Q: What surface of the target does the binder cover?

A: The binder, a nanobody, lies across several helices of a bacterial DNA alkylation repair protein and a loop near that protein's N-terminus. All structures and outcomes here come from computational models, and none has been measured.

Q: The target sequence is: MARHPQPRRARASVVPFVYLLPDHINPAAIEASCLALIRRPERFAKTAVGWILREMSRHNELLVKQFLDRNIQYFSAESLNNAAKYFDKDTRSHYRALRRS

The starting nanobody, numbered sequentially along its chain, is: QVQLQESGGGLVQAGGSLRLSCAKSGRPGLLLYMGWFRQAPGKEREFVAAIMWELGYTNYADSVKGRFTILRDKGMNTAYLQMNSLEPEDTAVYYCAALIVFEDSTEPDVFWGQGTQVTVSS

This is the structural model for those sequences.
Amino acid sequence: MARHPQPRRARASVVPFVYLLPDHINPAAIEASCLALIRRPERFAKTAVGWILREMSRHNELLVKQFLDRNIQYFSAESLNNAAKYFDKDTRSHYRALRRS
Amino acid sequence: QVQLQESGGGLVQAGGSLRLSCAKSGRPGLLLYMGWFRQAPGKEREFVAAIMWELGYTNYADSVKGRFTILRDKGMNTAYLQMNSLEPEDTAVYYCAALIVFEDSTEPDVFWGQGTQVTVSS
């Protein structure tokens, strides 16, 4: 029998993540996981949080702002830039200043 | 690179149980998520169950709630899918999927296992 083909990345690349969206996964579970990850010192843990928050902001910008307000001290410049990518210019500037303070 | 090694499939009678496993090896990275999808002949691949890696929060498709349980062993980078009360409509190829972030990237990638046949006879 033919081998089971690997799905193309583009078609299936976000399917597991769709279950982190508010309609399918408890936002509190996502927030708790991000809190645990952002407190870790490893670059890729902070990168992961940045990406998760960026994607979440497309559906719930307020939740992401609240998370940043409470946890800004744990963000690297890189992870903050990623998390805030879809915010307007003034909001991005606000959080960059807040992180530096 | 990353390998997702799947095992545990096979033939079982209705009402029976199987346990699937999926072990991540190869390139080091941060696991965000592991889960299973399944595909029956002539149908689209559908979500079955997933676990958020850091704290172990789980999600299930409605069709498997109460019958399937997803578990993880963080030390072994391995997820398990316990499938109880199996029915003929559970027959499908089951694919493990993992969402992983690497140290040199700002975005995760999705990886898939080779697939494991599960056949439930009536």

What does Y33R+V101I do to the nanobody?

A: It is predicted to be beneficial. In CDR1, Tyr33 rests on the target's Leu20 and Ile25, whereas Arg33 meets Phe17 in a shifted pose. In CDR3, Ile101 keeps valine's target partners, Phe44, Thr47 and Ala48, and may fill that space better. Neither swap can be credited alone. This mutant becomes the parent, the best design so far and the base for further swaps.

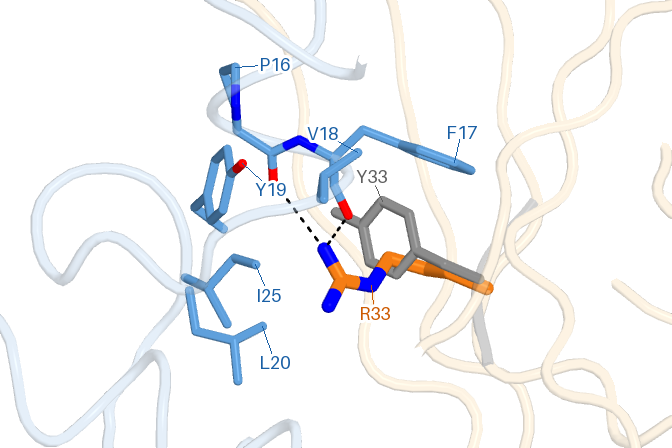
Y33R near target Phe17, Leu20 and Ile25, with the old side chain gray, the new one orange and target residues blue. Throughout, dashed lines are the polar contacts of just the one model drawn; some don't hold up in repeat predictions, and the text doesn't count them.

Q: What about P108F in CDR3?

A: This is predicted to be strongly deleterious. Phenylalanine touches the target's Trp51 as proline does, but the pose moves. The binder's Leu99 loses Trp51, and its Thr106 loses the target's Glu78 and Asn82. Proline's compact, rigid ring may hold the loop in shape.

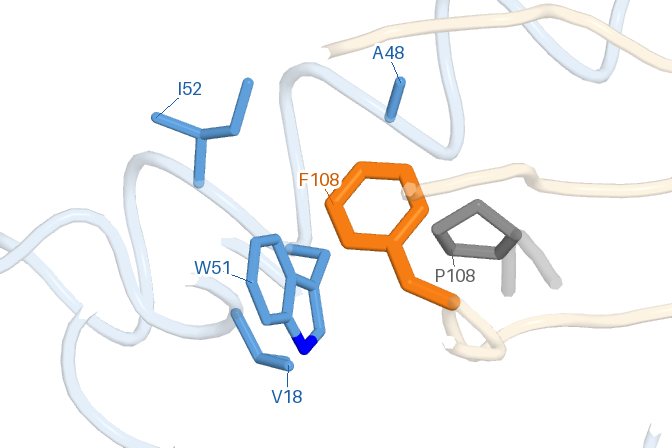
P108F beside target Ala48, Trp51 and Ile52.

Q: And E103G, in the same loop?

A: A strongly deleterious effect is predicted. The backbone hydrogen bond to the target's Arg43 survives, but glycine has no side chain to lay against Phe44. That loss, perhaps with added loop flexibility, may explain the cost.

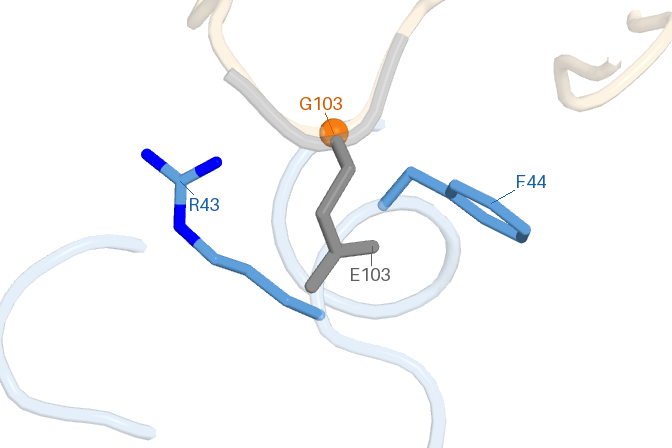
E103G beside target Arg43 and Phe44.

Q: How does Y57A fare in CDR2?

A: The mutant is predicted to be deleterious. Tyrosine covers the target's Ala29 and Ala32, while alanine only grazes Ala29. Small helix residues leave a flat surface that probably suits a broad ring.

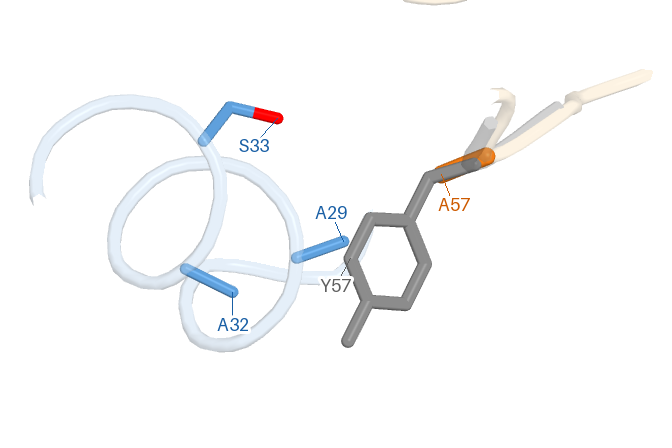
Y57A beside target Ala29, Ala32 and Ser33.

Q: What happens with E54Y, also in CDR2?

A: It is predicted to be strongly deleterious. Glu54 lies against the target's Leu37 and forms a salt bridge with Arg40. Tyrosine cannot supply that charge, and the mutant has no reliable modelled pose from which to read new contacts.

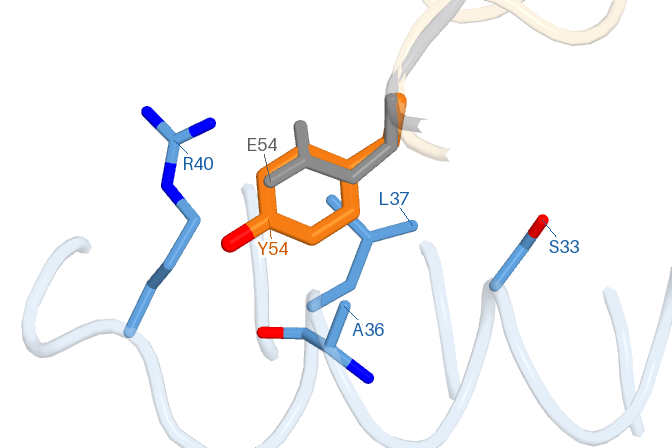
E54Y, laid onto the parent's pose, near target Leu37 and Arg40.

Q: And E54D?

A: This too is predicted to be strongly deleterious. Aspartate keeps the charge but is a carbon shorter, and it makes no lasting contact with the target. The pose shifts, and the binder's Leu55 leaves the target's Ala36. Reaching Leu37 and Arg40 seems to take glutamate's length.

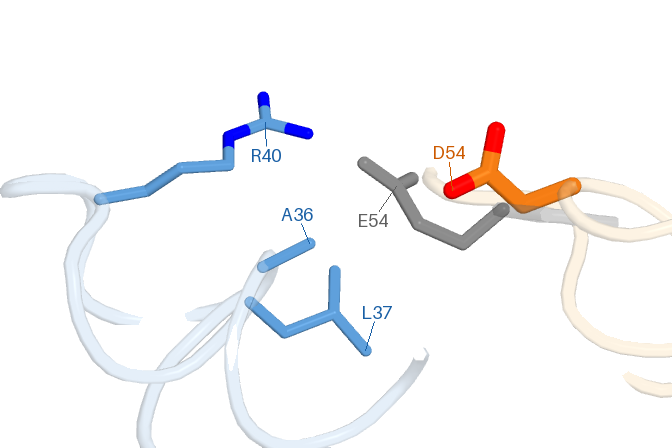
E54D near target Ala36, Leu37 and Arg40.

Q: What does L30N do in CDR1?

A: The prediction is strongly deleterious. Leucine sits against the target's Phe44 and Ala45, while asparagine retains only Phe44. As the pose moves, the binder's Leu32, Leu55 and Tyr57 lose the target's Ala48, Ala36 and Ala32, respectively. A polar amide probably suits this greasy patch poorly.

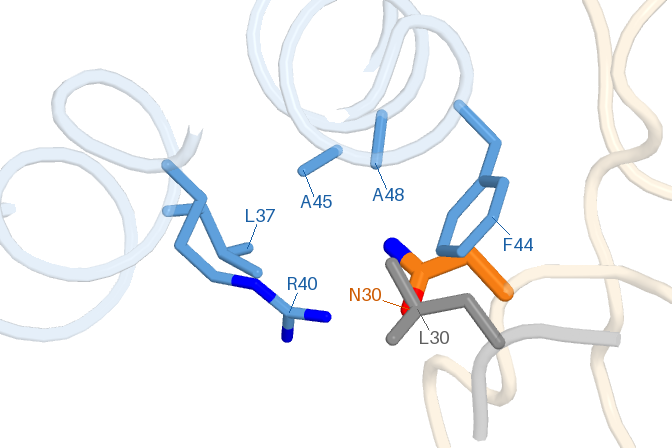
L30N near target Phe44, Ala45 and Ala48.

Q: What about L32Q+E107G?

A: The pair is predicted to be strongly deleterious. In the parent, CDR1's Leu32 touches the target's Ala48, and CDR3's Glu107 lies on Trp51 and pairs with Arg54. Glutamine adds polarity and glycine removes the salt bridge, but the mutant's placement is too uncertain to describe, and either swap could be responsible.

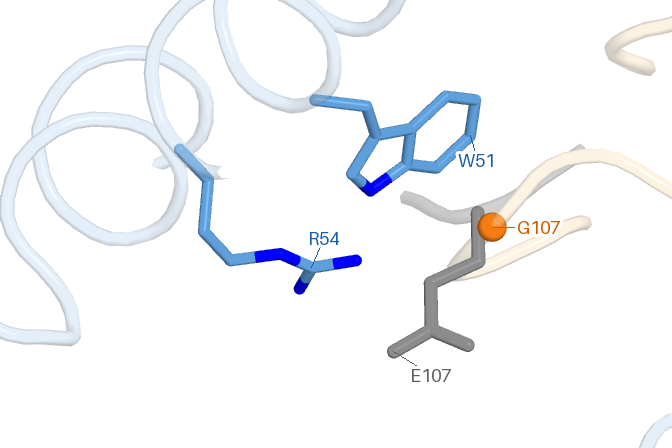
E107G near target Trp51 and Arg54.

Q: How does R33E fare?

A: This swap is predicted to be beneficial. Where arginine touches only the target's Phe17, glutamate lies along Phe17, Val18 and Tyr19 and hydrogen-bonds to the Val18 backbone. A carboxylate can accept a bond from a backbone NH, which may secure this loop. The binder's Phe37 and Met52 also gain the target's Pro16 and Tyr19, respectively. This mutant is the new parent.

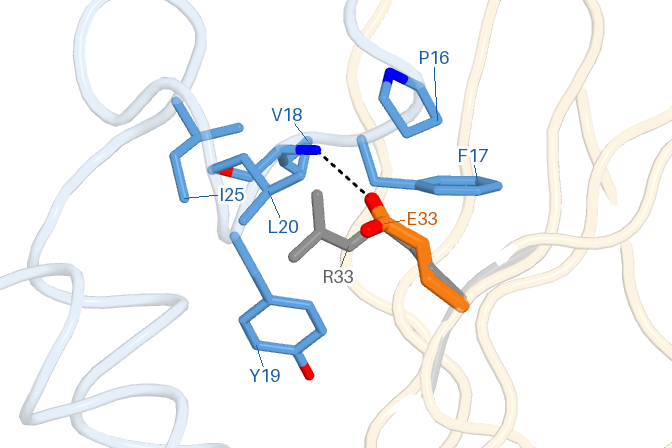
R33E beside target Phe17, Val18 and Tyr19.

Q: What does P108Y do to that parent?

A: It is predicted to be deleterious. Tyrosine keeps proline's contact with the target's Trp51, adds Ala10 and Leu20, and hydrogen-bonds to the Ala10 backbone. The added contacts don't explain the decline, though losing proline's rigidity might.

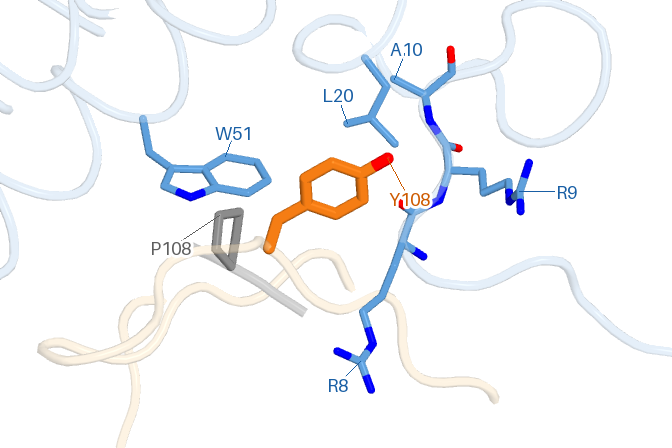
P108Y near target Ala10, Leu20 and Trp51.

Q: And E54W?

A: A strongly deleterious result is predicted. Tryptophan touches both of glutamate's target partners, Leu37 and Arg40, but forms no salt bridge. Taken with the tyrosine and aspartate mutants, this suggests that the position needs charge and reach together.

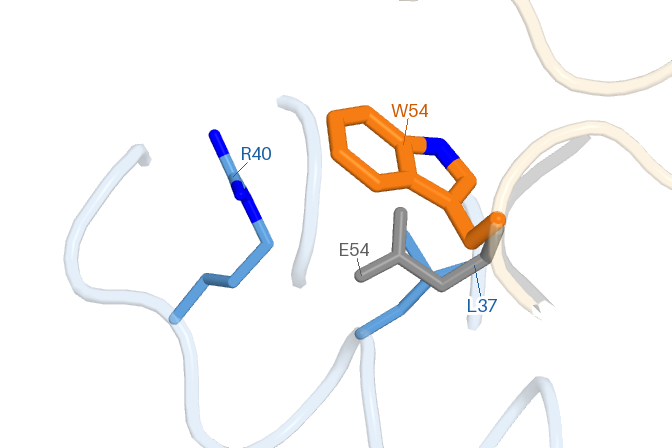
E54W near target Leu37 and Arg40, with the parent laid onto the new pose.

Q: What about L99M in CDR3?

A: It is predicted to be neutral, so the parent keeps leucine. Methionine holds the target's Phe17 and Trp51 but gives up Tyr19, while the binder's Asp109 gains a salt bridge with the target's Arg9. Either hydrophobic side chain seems to suit these aromatic neighbors.

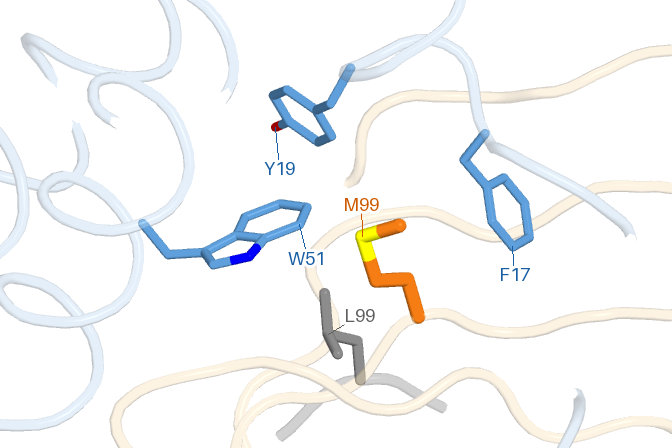
L99M among target Phe17, Tyr19 and Trp51.

Q: What does P108F do now that the parent carries Glu33?

A: It is again predicted to be deleterious, though less severely. Phenylalanine keeps the target's Trp51 and adds Leu20. As with tyrosine, wider contact brings no gain, consistent with proline mattering for loop shape.

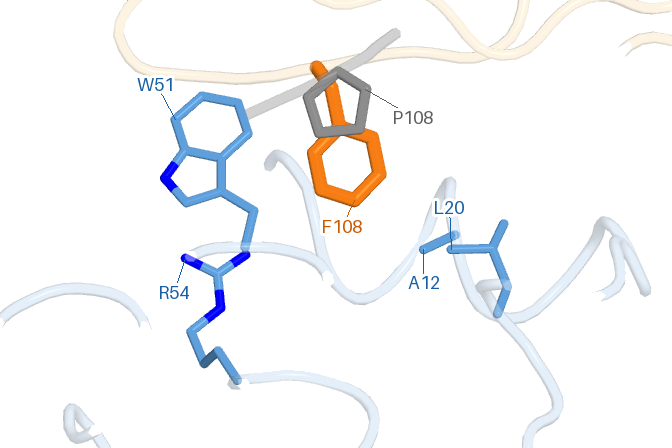
P108F near target Leu20, Trp51 and Arg54.

Q: How does G29R+L99D fare?

A: Together they are predicted to be strongly deleterious. Binder position 29, in CDR1, only brushes the target's Phe44 before and after. Asp99 gives up leucine's packing with Phe17, Tyr19 and Trp51 for contact with Pro16 and a hydrogen bond to the Phe17 backbone, and the pose shifts. A charge among aromatic rings is plausibly costly, but losing glycine may also matter.

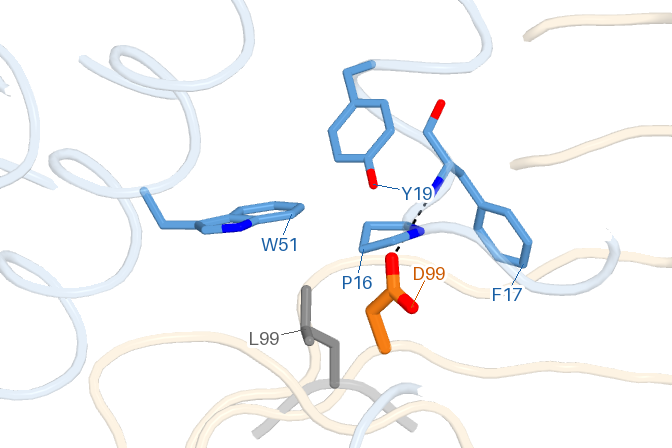
L99D near target Pro16, Phe17, Tyr19 and Trp51.

Q: And N59D+V110L?

A: The predicted effect is neutral, and neither swap is kept. In CDR2, Asn59 skims the target's Val18, His24 and Ile25, while aspartate settles against Val18. In CDR3, Leu110 keeps valine's contact with the target's Phe17 and adds a backbone hydrogen bond to Ala10. These positions may be tolerant, or the effects may cancel.

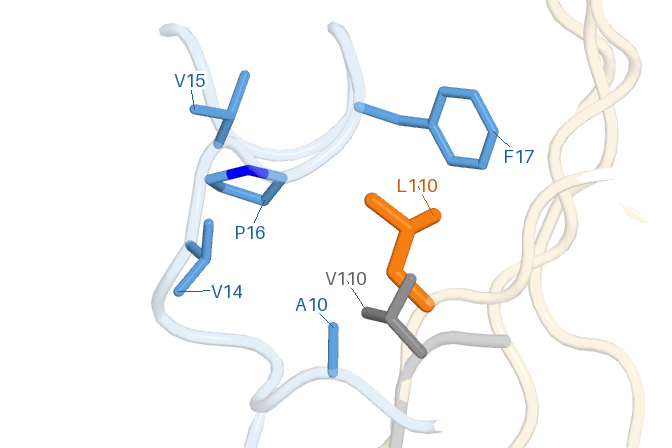
V110L near target Ala10, Pro16 and Phe17.

Q: What happens with L30Y+L32Y?

A: This mutant is predicted to be strongly deleterious. Tyr30 keeps the target's Phe44 but trades Ala45 for Leu37, and Tyr32 leaves Ala48 for Leu37 and Ile52. The pose moves, and the binder's Glu33 loses its bond to the Val18 backbone. The rings may be too bulky for the leucines' places, though their effects cannot be separated.

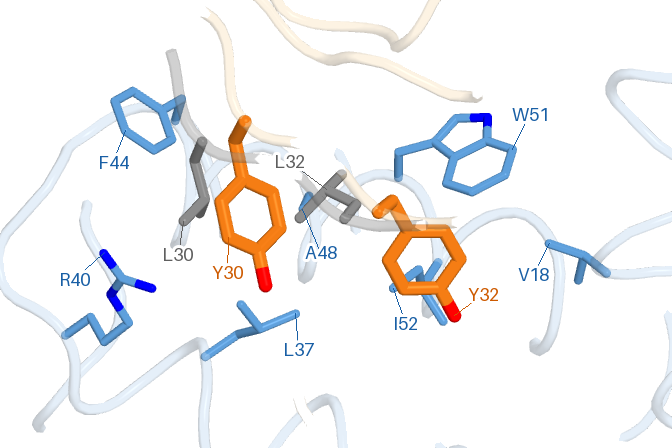
L30Y+L32Y near target Leu37, Phe44, Ala48 and Ile52.

Q: What about E33L+I101L?

A: A deleterious effect is predicted. Leu33 touches the target's Phe17 and Leu21, losing glutamate's contacts with Val18 and Tyr19 and its hydrogen bond. Leu101 keeps isoleucine's partners, Phe44, Thr47 and Ala48. Position 33 therefore looks the likelier cause, but it is not isolated here.

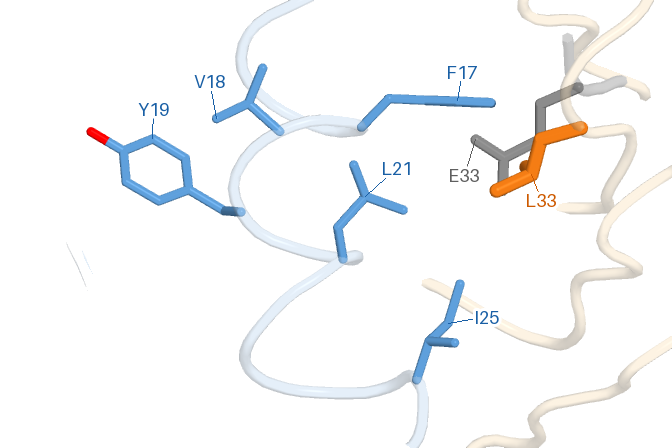
E33L near target Phe17, Val18, Tyr19 and Leu21.

Q: And M52F in CDR2?

A: It is predicted to be deleterious. Methionine spans the target's Val18, Tyr19, Ala29 and Ile30, while phenylalanine keeps only Tyr19. The binder's Glu33 also loses its bond to Val18. A flexible chain probably fits between loop and helix better than a rigid ring.

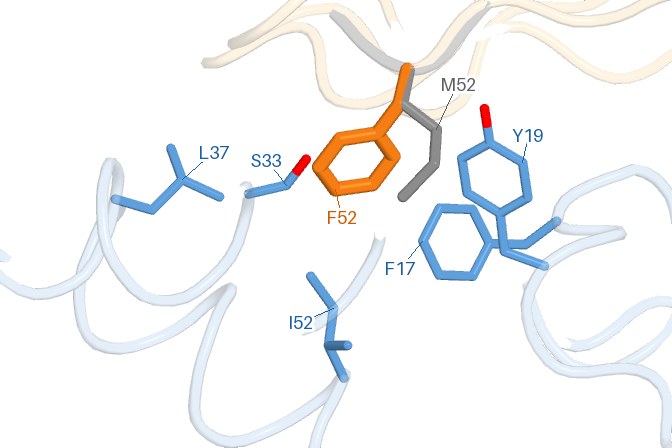
M52F near target Phe17, Tyr19 and Ser33, with the parent laid onto the new pose.

Q: What does L30I do?

A: The swap is predicted to be deleterious. Isoleucine keeps leucine's target partners, Phe44 and Ala45, and adds Arg40 and Glu42 in a shifted pose. The contacts alone don't explain the drop, but branching closer to the backbone may change how CDR1 sits.

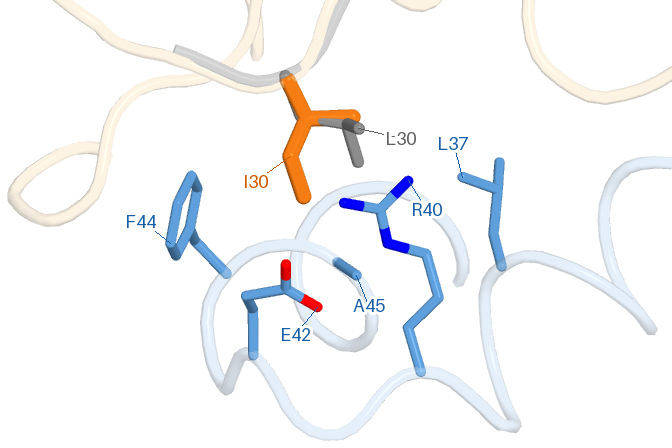
L30I near target Arg40, Glu42, Phe44 and Ala45, with the parent laid onto the new pose.

Q: Which design comes out best overall?

A: The parent carrying Y33E+V101I relative to the start. It is predicted to be far better than the starting nanobody, and its interface is modelled with confidence.

Its sequence is: QVQLQESGGGLVQAGGSLRLSCAKSGRPGLLLEMGWFRQAPGKEREFVAAIMWELGYTNYADSVKGRFTILRDKGMNTAYLQMNSLEPEDTAVYYCAALIIFEDSTEPDVFWGQGTQVTVSS

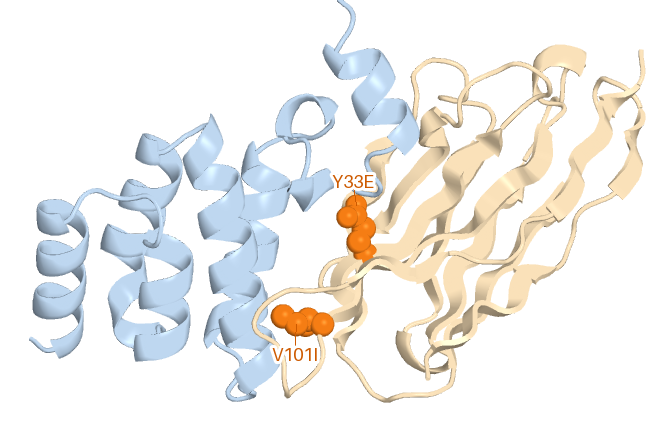
The final complex, with the target pale blue, the binder pale orange and the side chains changed from the start as orange spheres.

Q: What does this target want from a binder?

A: The predictions favor hydrophobic side chains of the right shape, with well-placed glutamates among them. Against the target's Phe17 to Tyr19 loop, they favor glutamate at binder position 33, bonding to the backbone, and flexible methionine at 52. Leucine or methionine at 99 links that loop to the target's Trp51.

On the helices, they favor the binder's Leu30 against Phe44 and Ala45, Tyr57 over Ala29 and Ala32, Glu54 reaching Arg40, Glu103 resting on Phe44, and Pro108 beside Trp51. The binder's Leu32, Ile101 and Glu107 also sit in the interface, but their swaps come only in pairs, so their individual worth is uncertain.

The predictions disfavor aromatic rings at binder positions 52, 54 and 108, a shorter acid at 54, asparagine or isoleucine at 30, and stripping the side chain at 57 or 103. Paired swaps also caution against charge at 99 and tyrosines at 30 and 32. Touching more of the target does not by itself improve the prediction.